Scientist: The target is the PI-PLC X-box domain of mouse inactive phospholipase C-like protein 2: QDMKQPLSHYFINSSHNTYLIEDQFRGPSDITGYIRALKMGCRSVELDVWDGPDNEPVIYTGHTMTSQIVFRSVIDIINKYAFFASEYPLILCLENHCSIKQQKVMVQHMKKILGDKLYTTSPNMEESYLPSPDVLKGKILIKAK

The starting design is a 78-residue minibinder: GIDIFIFFTANAVFAEVKKGNKTFFFNVDEKARITSVFLRVGGKVTEIKFSEVPKDVQKAALELIEKQRDIIIALNNQ

The predicted pose of the binder on its target:
Amino acid sequence: QDMKQPLSHYFINSSHNTYLIEDQFRGPSDITGYIRALKMGCRSVELDVWDGPDNEPVIYTGHTMTSQIVFRSVIDIINKYAFFASEYPLILCLENHCSIKQQKVMVQHMKKILGDKLYTTSPNMEESYLPSPDVLKGKILIKAK
Amino acid sequence: GIDIFIFFTANAVFAEVKKGNKTFFFNVDEKARITSVFLRVGGKVTEIKFSEVPKDVQKAALELIEKQRDIIIALNNQ
């Protein structure tokens, strides 16, 4: 697979092949599911984030409110395993349901834990609006809908 | 249809809206305001004015950016 195309090119090709969307991890509400998916080389992970107790956001998967994982713990796992099986960029797809107060906590955790892995460069609109996935090796992108 | 999503970086945010064979990119500043717009058709990218964007695409982009406003601001302040 040629990962040197701009990221928008990459998403267009992904949409035609549905590769990234179908490889997105949406598994059970425990930490080992995230570890397994990342070790298997998934490049897109969905985080369905909600307010949790003690001002700590939580993630629900499978759409049950009785199963939850602390958001910070999932970010820790992502930091550790994001590039275990692949150097190519990892996309975190956020579905944000948090209050403003806990959105700030969510962002604090992502910035503090992921650090330099978060992509920081503005798109280059003269050649492309996003660098190719090859240029984004070792970087994590945050996508929201 | 219209496929829309926002990408966040530590220092930059943009919205991408696909409609048919056209892809619109909206650069967004730290206050969640659109600062520039680009159109991609057949691999060619050109800068256009927001007023040149189809109304349904304009609405989709503004709604998504507003929905994510507080995350956008938080990412750029820290």
């Amino acid at each position: 697979q040629d990962m040197k195309q701009p990221l928008s090119h990459y998403f267009i090709n992904s949409s035609h092949n549905t590769y990234l969307i179908e490889d997105q991890f949406r598994g059970p509400s425990d930490i080992t599911g995230y570890i397994r998916a990342l070790k298997m080389g998934c490049r897109s992970v969905e985080l369905d984030v909600w307010d949790g107790p003690d001002n700590e956001p939580v993630i629900y998967t499978g759409h049950t409110m009785t199963s939850q994982i602390v958001f910070r713990s999932v970010i820790d796992i992502i930091n550790k395993y994001a590039f275990f099986a692949s150097e190519y960029p990892l996309i975190l797809c956020l579905e944000n349901h948090c209050s403003i107060k806990q959105q700030k906590v969510m962002v604090q955790h992502m910035k503090k834990i992921l650090g330099d892995k978060l992509y920081t460069t503005s798109p280059n609109m003269e050649e492309s609006y996003l660098p190719s996935p090859d240029v984004l090796k070792g970087k994590i992108l945050i996508k929201a809908k | 249809g219209i496929d829309i999503f926002i990408f966040f970086t530590a220092n930059a945010v943009f919205a991408e809206v696909k409609k048919g064979n056209k892809t619109f990119f909206f650069n967004v500043d730290e206050k969640a305001r659109i600062t520039s717009v680009f159109l991609r058709v057949g691999g060619k990218v050109t800068e256009i004015k927001f007023s040149e964007v189809p109304k349904d695409v304009q609405k989709a982009a503004l709604e998504l950016i507003e929905k994510q406003r507080d995350i956008i601001i938080a990412l750029n302040n820290q």

How does it sit?

Colleague: Its first strand pairs with the target's backbone at Ile142 and Ala144, and the following loop meets target Tyr119 and Thr120. Its helix lies along target Ile100, Gln103, Val107 and Lys111. These structures and all the outcomes are computed, not measured.

Scientist: Taking the best design so far as the reference, what do F38Y and I71L do?

Colleague: The mutant outperforms the start in silico and becomes the reference. Binder Tyr38 grazes target Glu126, where phenylalanine had no stable contact. In the binder's helix, Leu71 trades packing against target Asn96 and Gln103 for a backbone hydrogen bond to Gln103. Neither substitution can be credited alone.

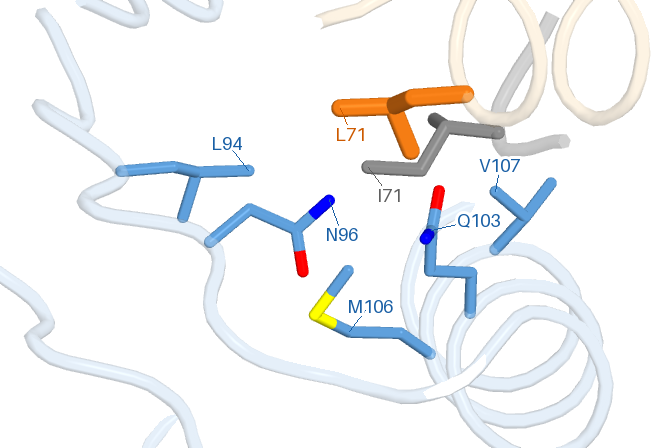
I71L near target Asn96, Gln103 and Val107, with the old side chain gray, the new one orange and target residues blue. Here and below, any dashes link polar atoms that lie close in one sampled model; the discussion ignores those that don't recur across predictions.

Scientist: What about A10T with T35M?

Colleague: They tie with the reference, which stays. In a shifted pose, binder Thr10 loses alanine's backbone pairing with target Tyr119 but hydrogen-bonds to the backbone of Thr121, perhaps an even trade. Binder position 35 makes no lasting contact either way.

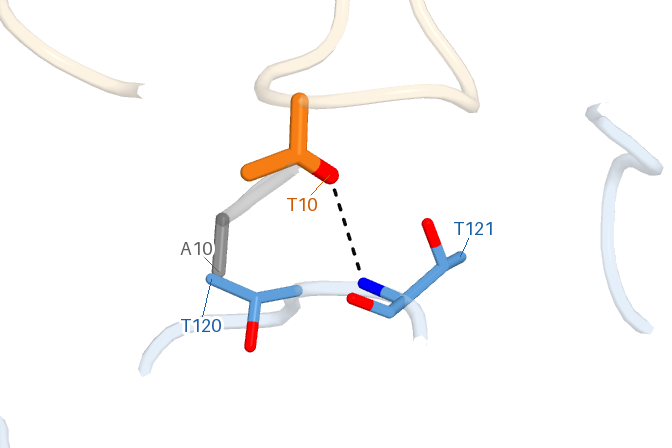
A10T beside target Thr120 and Thr121, with the old binder laid onto the new pose.

Scientist: And F25R?

Colleague: The prediction hardly changes, so it is not kept. On the binder's third strand, Phe25 touches target Ile12. With arginine the binder moves, and that residue meets target Asn17 and hydrogen-bonds to the backbones of Ser128 and Tyr129, for no net benefit.

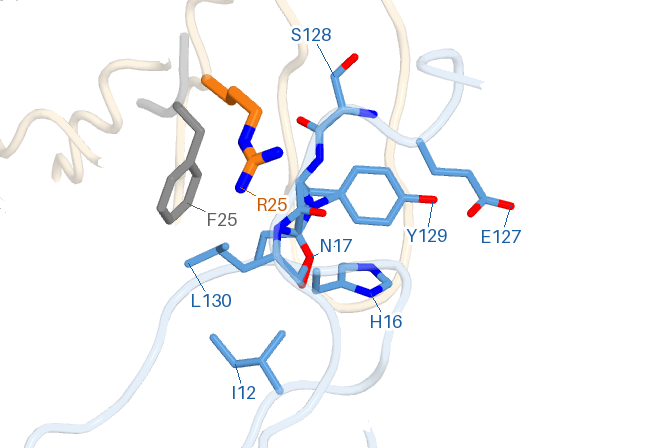
F25R among target Ile12, Asn17, Ser128 and Tyr129.

Scientist: How do L75F and Q78N fare?

Colleague: This mutant far outperforms the reference in silico and replaces it. Binder Phe75 keeps leucine's contacts with target Val107 and Lys111 and also reaches Ile142. Binder Asn78 still touches target Val107 but loses glutamine's hydrogen bond to Gln108. The larger ring plausibly fills hydrophobic space between the target's helix and strand, though the substitutions come together.

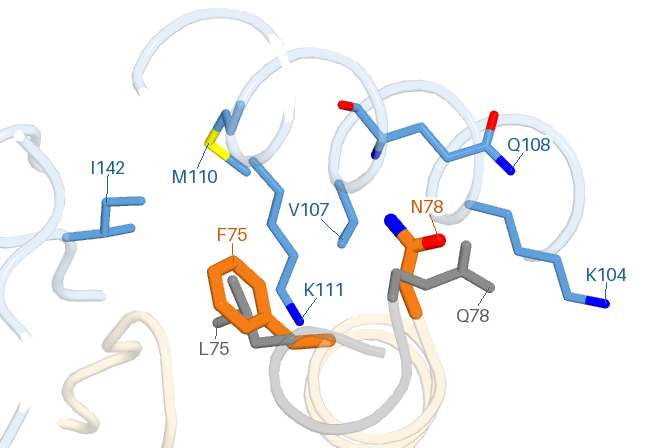
L75F and Q78N with target Val107, Gln108, Lys111 and Ile142.

Scientist: What does N11L do?

Colleague: It underperforms badly in silico and is dropped. In the binder's loop, Asn11 rests against target Thr120 and Thr121, hydrogen-bonding to the latter's side chain and backbone. Leucine retains only the Thr120 contact. Its side chain cannot form hydrogen bonds, which probably explains the loss.

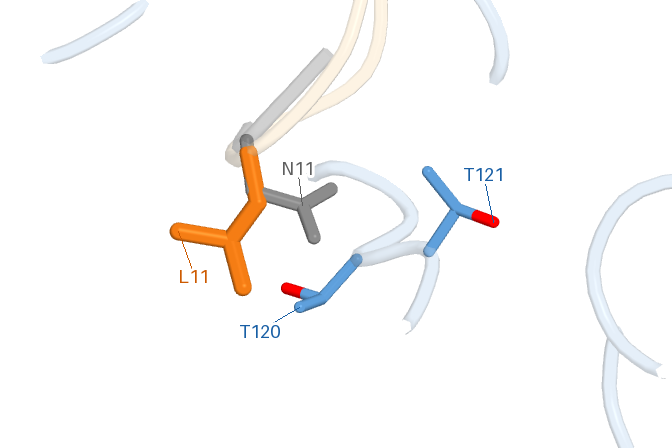
N11L beside target Thr120 and Thr121.

Scientist: And F7V with D70G?

Colleague: The pair underperforms in silico, so the reference stands. The binder repositions, and its Val7 touches target Phe11 in place of the ring's contacts with Leu130 and Lys143. Binder Gly70 gives up target Ile100 for a backbone hydrogen bond to Gln103. Lost aromatic packing or glycine's tendency to loosen helices could be responsible.

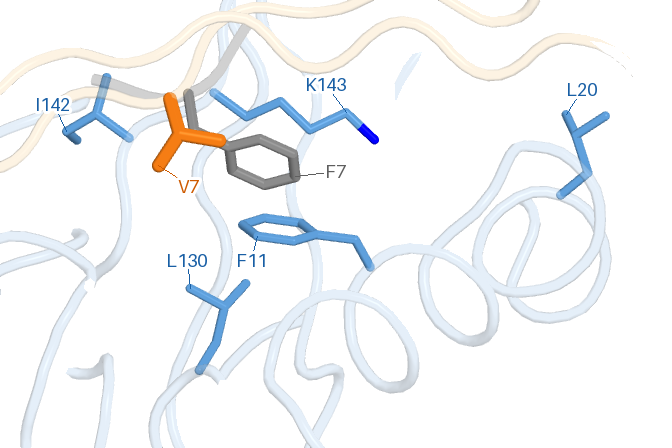
F7V with target Phe11, Leu130 and Lys143.

Scientist: What happens with F14Y and R40E?

Colleague: The mutant comes out level and is set aside. On the binder's sheet, Tyr14 keeps target Tyr129 but loses Leu130. Binder Glu40 settles against that leucine, which arginine only brushed, so the changes may offset each other.

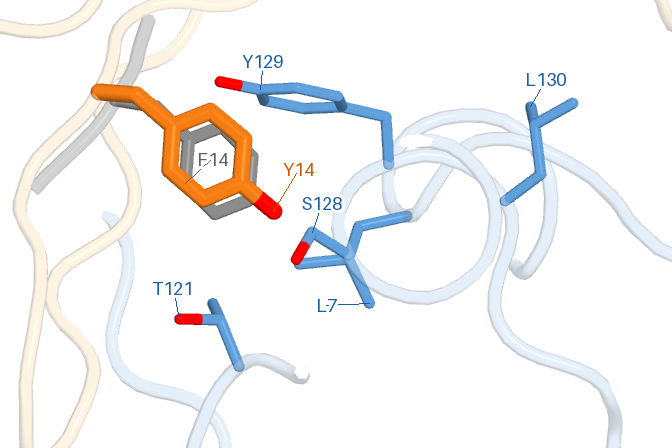
F14Y near target Tyr129 and Leu130.

Scientist: And A10G with F25R?

Colleague: Again the prediction is about the same, and neither is retained. Binder Gly10 loses alanine's packing against target Leu118 and Thr120 but preserves the backbone bond to Tyr119, which needs no side chain. Binder Arg25 stays against target Tyr129 and adds a hydrogen bond to Ser128.

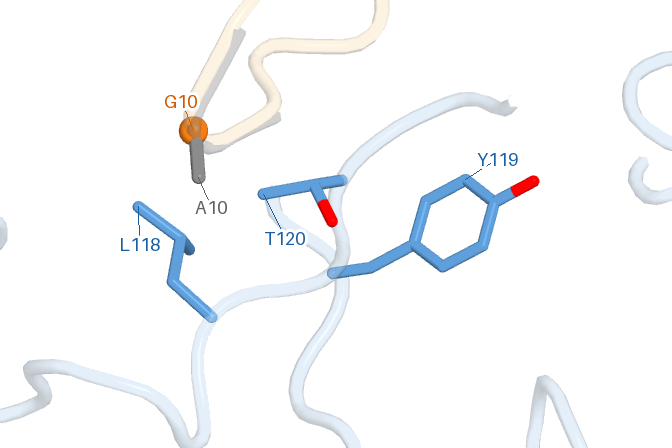
A10G beside target Leu118, Tyr119 and Thr120.

Scientist: What about K18F?

Colleague: It matches the reference without displacing it. Lys18, on the binder's second strand, has no consistent partner, while phenylalanine reaches target His9. That extra contact seems to matter little.

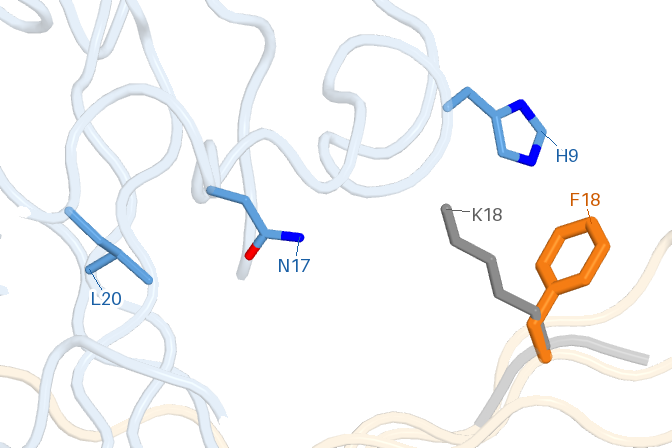
K18F with target His9, Asn17 and Leu20.

Scientist: How does F5H do?

Colleague: It makes no appreciable difference in silico, so phenylalanine stays. On the binder's first strand, either ring lies against target Lys143 and Lys145, suggesting that this site does not need a strongly hydrophobic residue.

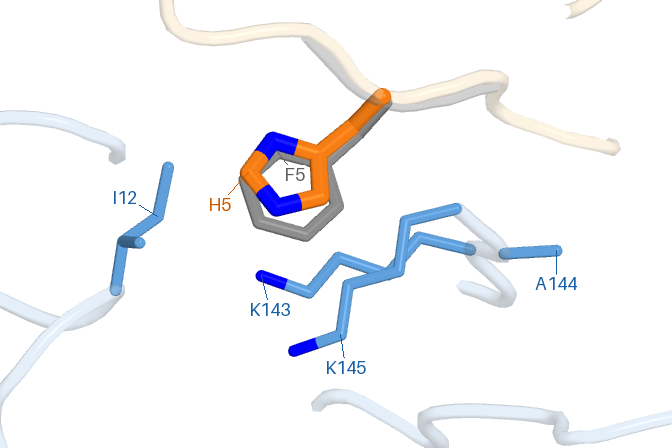
F5H beside target Lys143 and Lys145.

Scientist: And T9V with R40T?

Colleague: In silico they underperform by a wide margin and are discarded. Binder Val9 keeps threonine's contacts with target Tyr119 and Thr121 and adds Thr120, while binder Thr40 loses arginine's faint contact with target Ser128 through Leu130. The binder sits differently, and its Asn11 loses packing against target Thr120 and Thr121. A disturbed loop is a possible cause, but neither substitution is isolated.

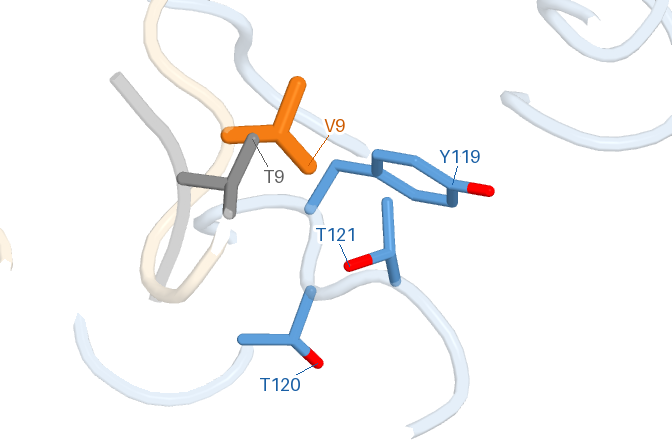
T9V with target Tyr119, Thr120 and Thr121.

Scientist: What does F5D do?

Colleague: It outperforms the reference in silico and is carried forward. Binder Asp5 still lies against target Lys143 and Lys145, now forming salt bridges with both. Target Lys145 also gains a salt bridge to binder Asp3 and a backbone hydrogen bond with binder Ile4. A negative charge likely suits these lysines better than phenylalanine or histidine does.

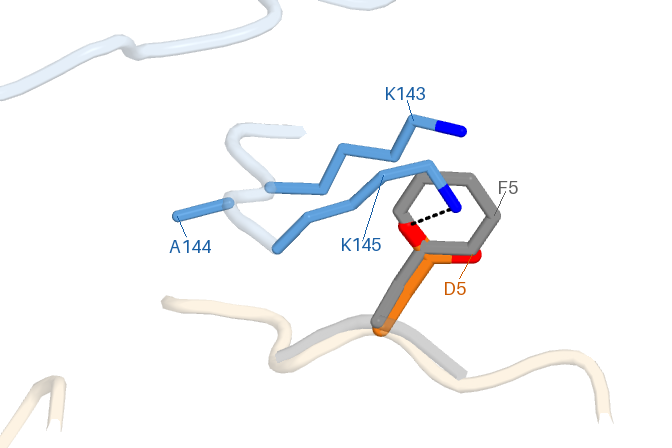
F5D beside target Lys143 and Lys145.

Scientist: What about K18T with N78Q?

Colleague: The result is a draw, leaving the reference unchanged. Binder Thr18 skims target Ile12 and Asn13, where lysine had no regular contact. At the binder's end, Gln78 replaces asparagine's glancing contacts with packing against target Val107 and a hydrogen bond to the backbone of Lys104. Tolerance of glutamine hints that L75F drives the earlier gain, although K18T clouds the comparison.

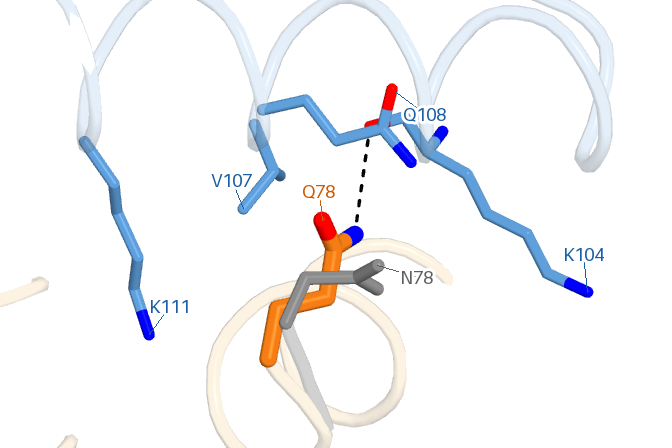
N78Q near target Lys104, Val107, Gln108 and Lys111.

Scientist: And D5V with E16M?

Colleague: This mutant performs on a par with the reference and is not adopted. Binder Val5 touches target Lys143 and Lys145 without the salt bridges. Binder Met16 nestles against target Ser8 and Leu130, whereas glutamate scarcely reached Leu130. The new packing may compensate, or the salt bridges may matter less than F5D suggests.

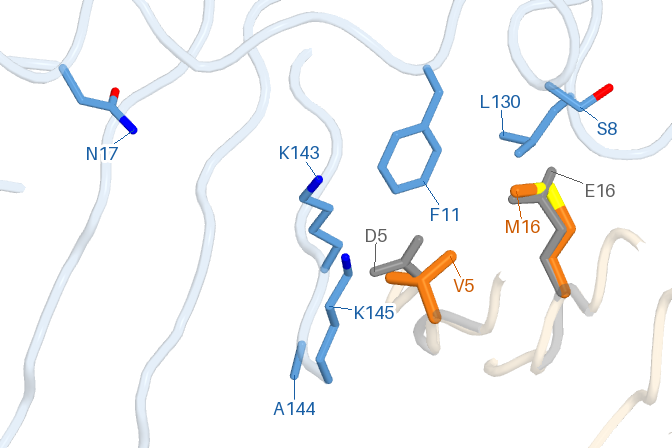
D5V and E16M with target Ser8, Leu130, Lys143 and Lys145.

Scientist: How does L64R fare?

Colleague: It neither outperforms nor underperforms in silico, so leucine remains. Either side chain contacts target Lys145 from the binder's helix. That lysine loses its salt bridge to binder Asp3, while binder Arg40 gains contacts with target Pro6 and Ser128. The contacts do not settle why the result is even.

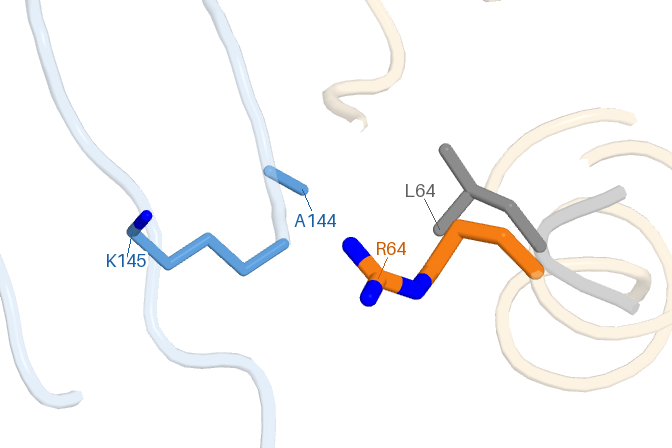
L64R beside target Ala144 and Lys145.

Scientist: Which design is best overall?

Colleague: The one carrying F5D, F38Y, I71L, L75F and Q78N: GIDIDIFFTANAVFAEVKKGNKTFFFNVDEKARITSVYLRVGGKVTEIKFSEVPKDVQKAALELIEKQRDLIIAFNNN

It far outperforms the start in silico, and its interface is predicted with confidence.

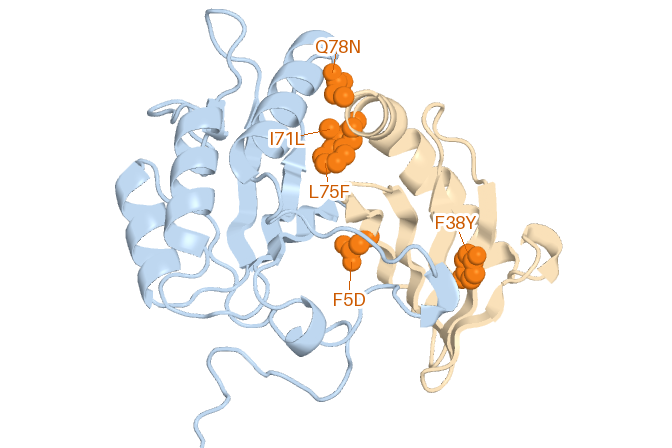
The whole final complex, with the target pale blue, the binder pale orange and side chains that differ from the start as orange spheres.

Scientist: So what does this target want from a binder?

Colleague: The predictions favor a strand that pairs binder Ile6 and Phe8 with the backbone of target Ala144 and Ile142. Acidic residues at binder positions 3 and 5 suit the adjacent target Lys143 and Lys145, although valine at 5 is tolerated alongside E16M.

In the binder's loop, they favor a backbone bond from position 10 to target Tyr119, and asparagine at 11 to hydrogen-bond with target Thr121. They also appear to favor aromatic rings at binder position 75, against target Val107, Met110, Lys111 and Ile142, and at binder position 7, against target Leu130 and Lys143. Both ring preferences rest on paired substitutions.

Binder positions 10, 14, 18, 25 and 64 accept the alternatives tried with little predicted effect, so extra contacts alone are no sign of improvement. The changes to avoid are leucine at 11, F7V combined with D70G, and T9V combined with R40T.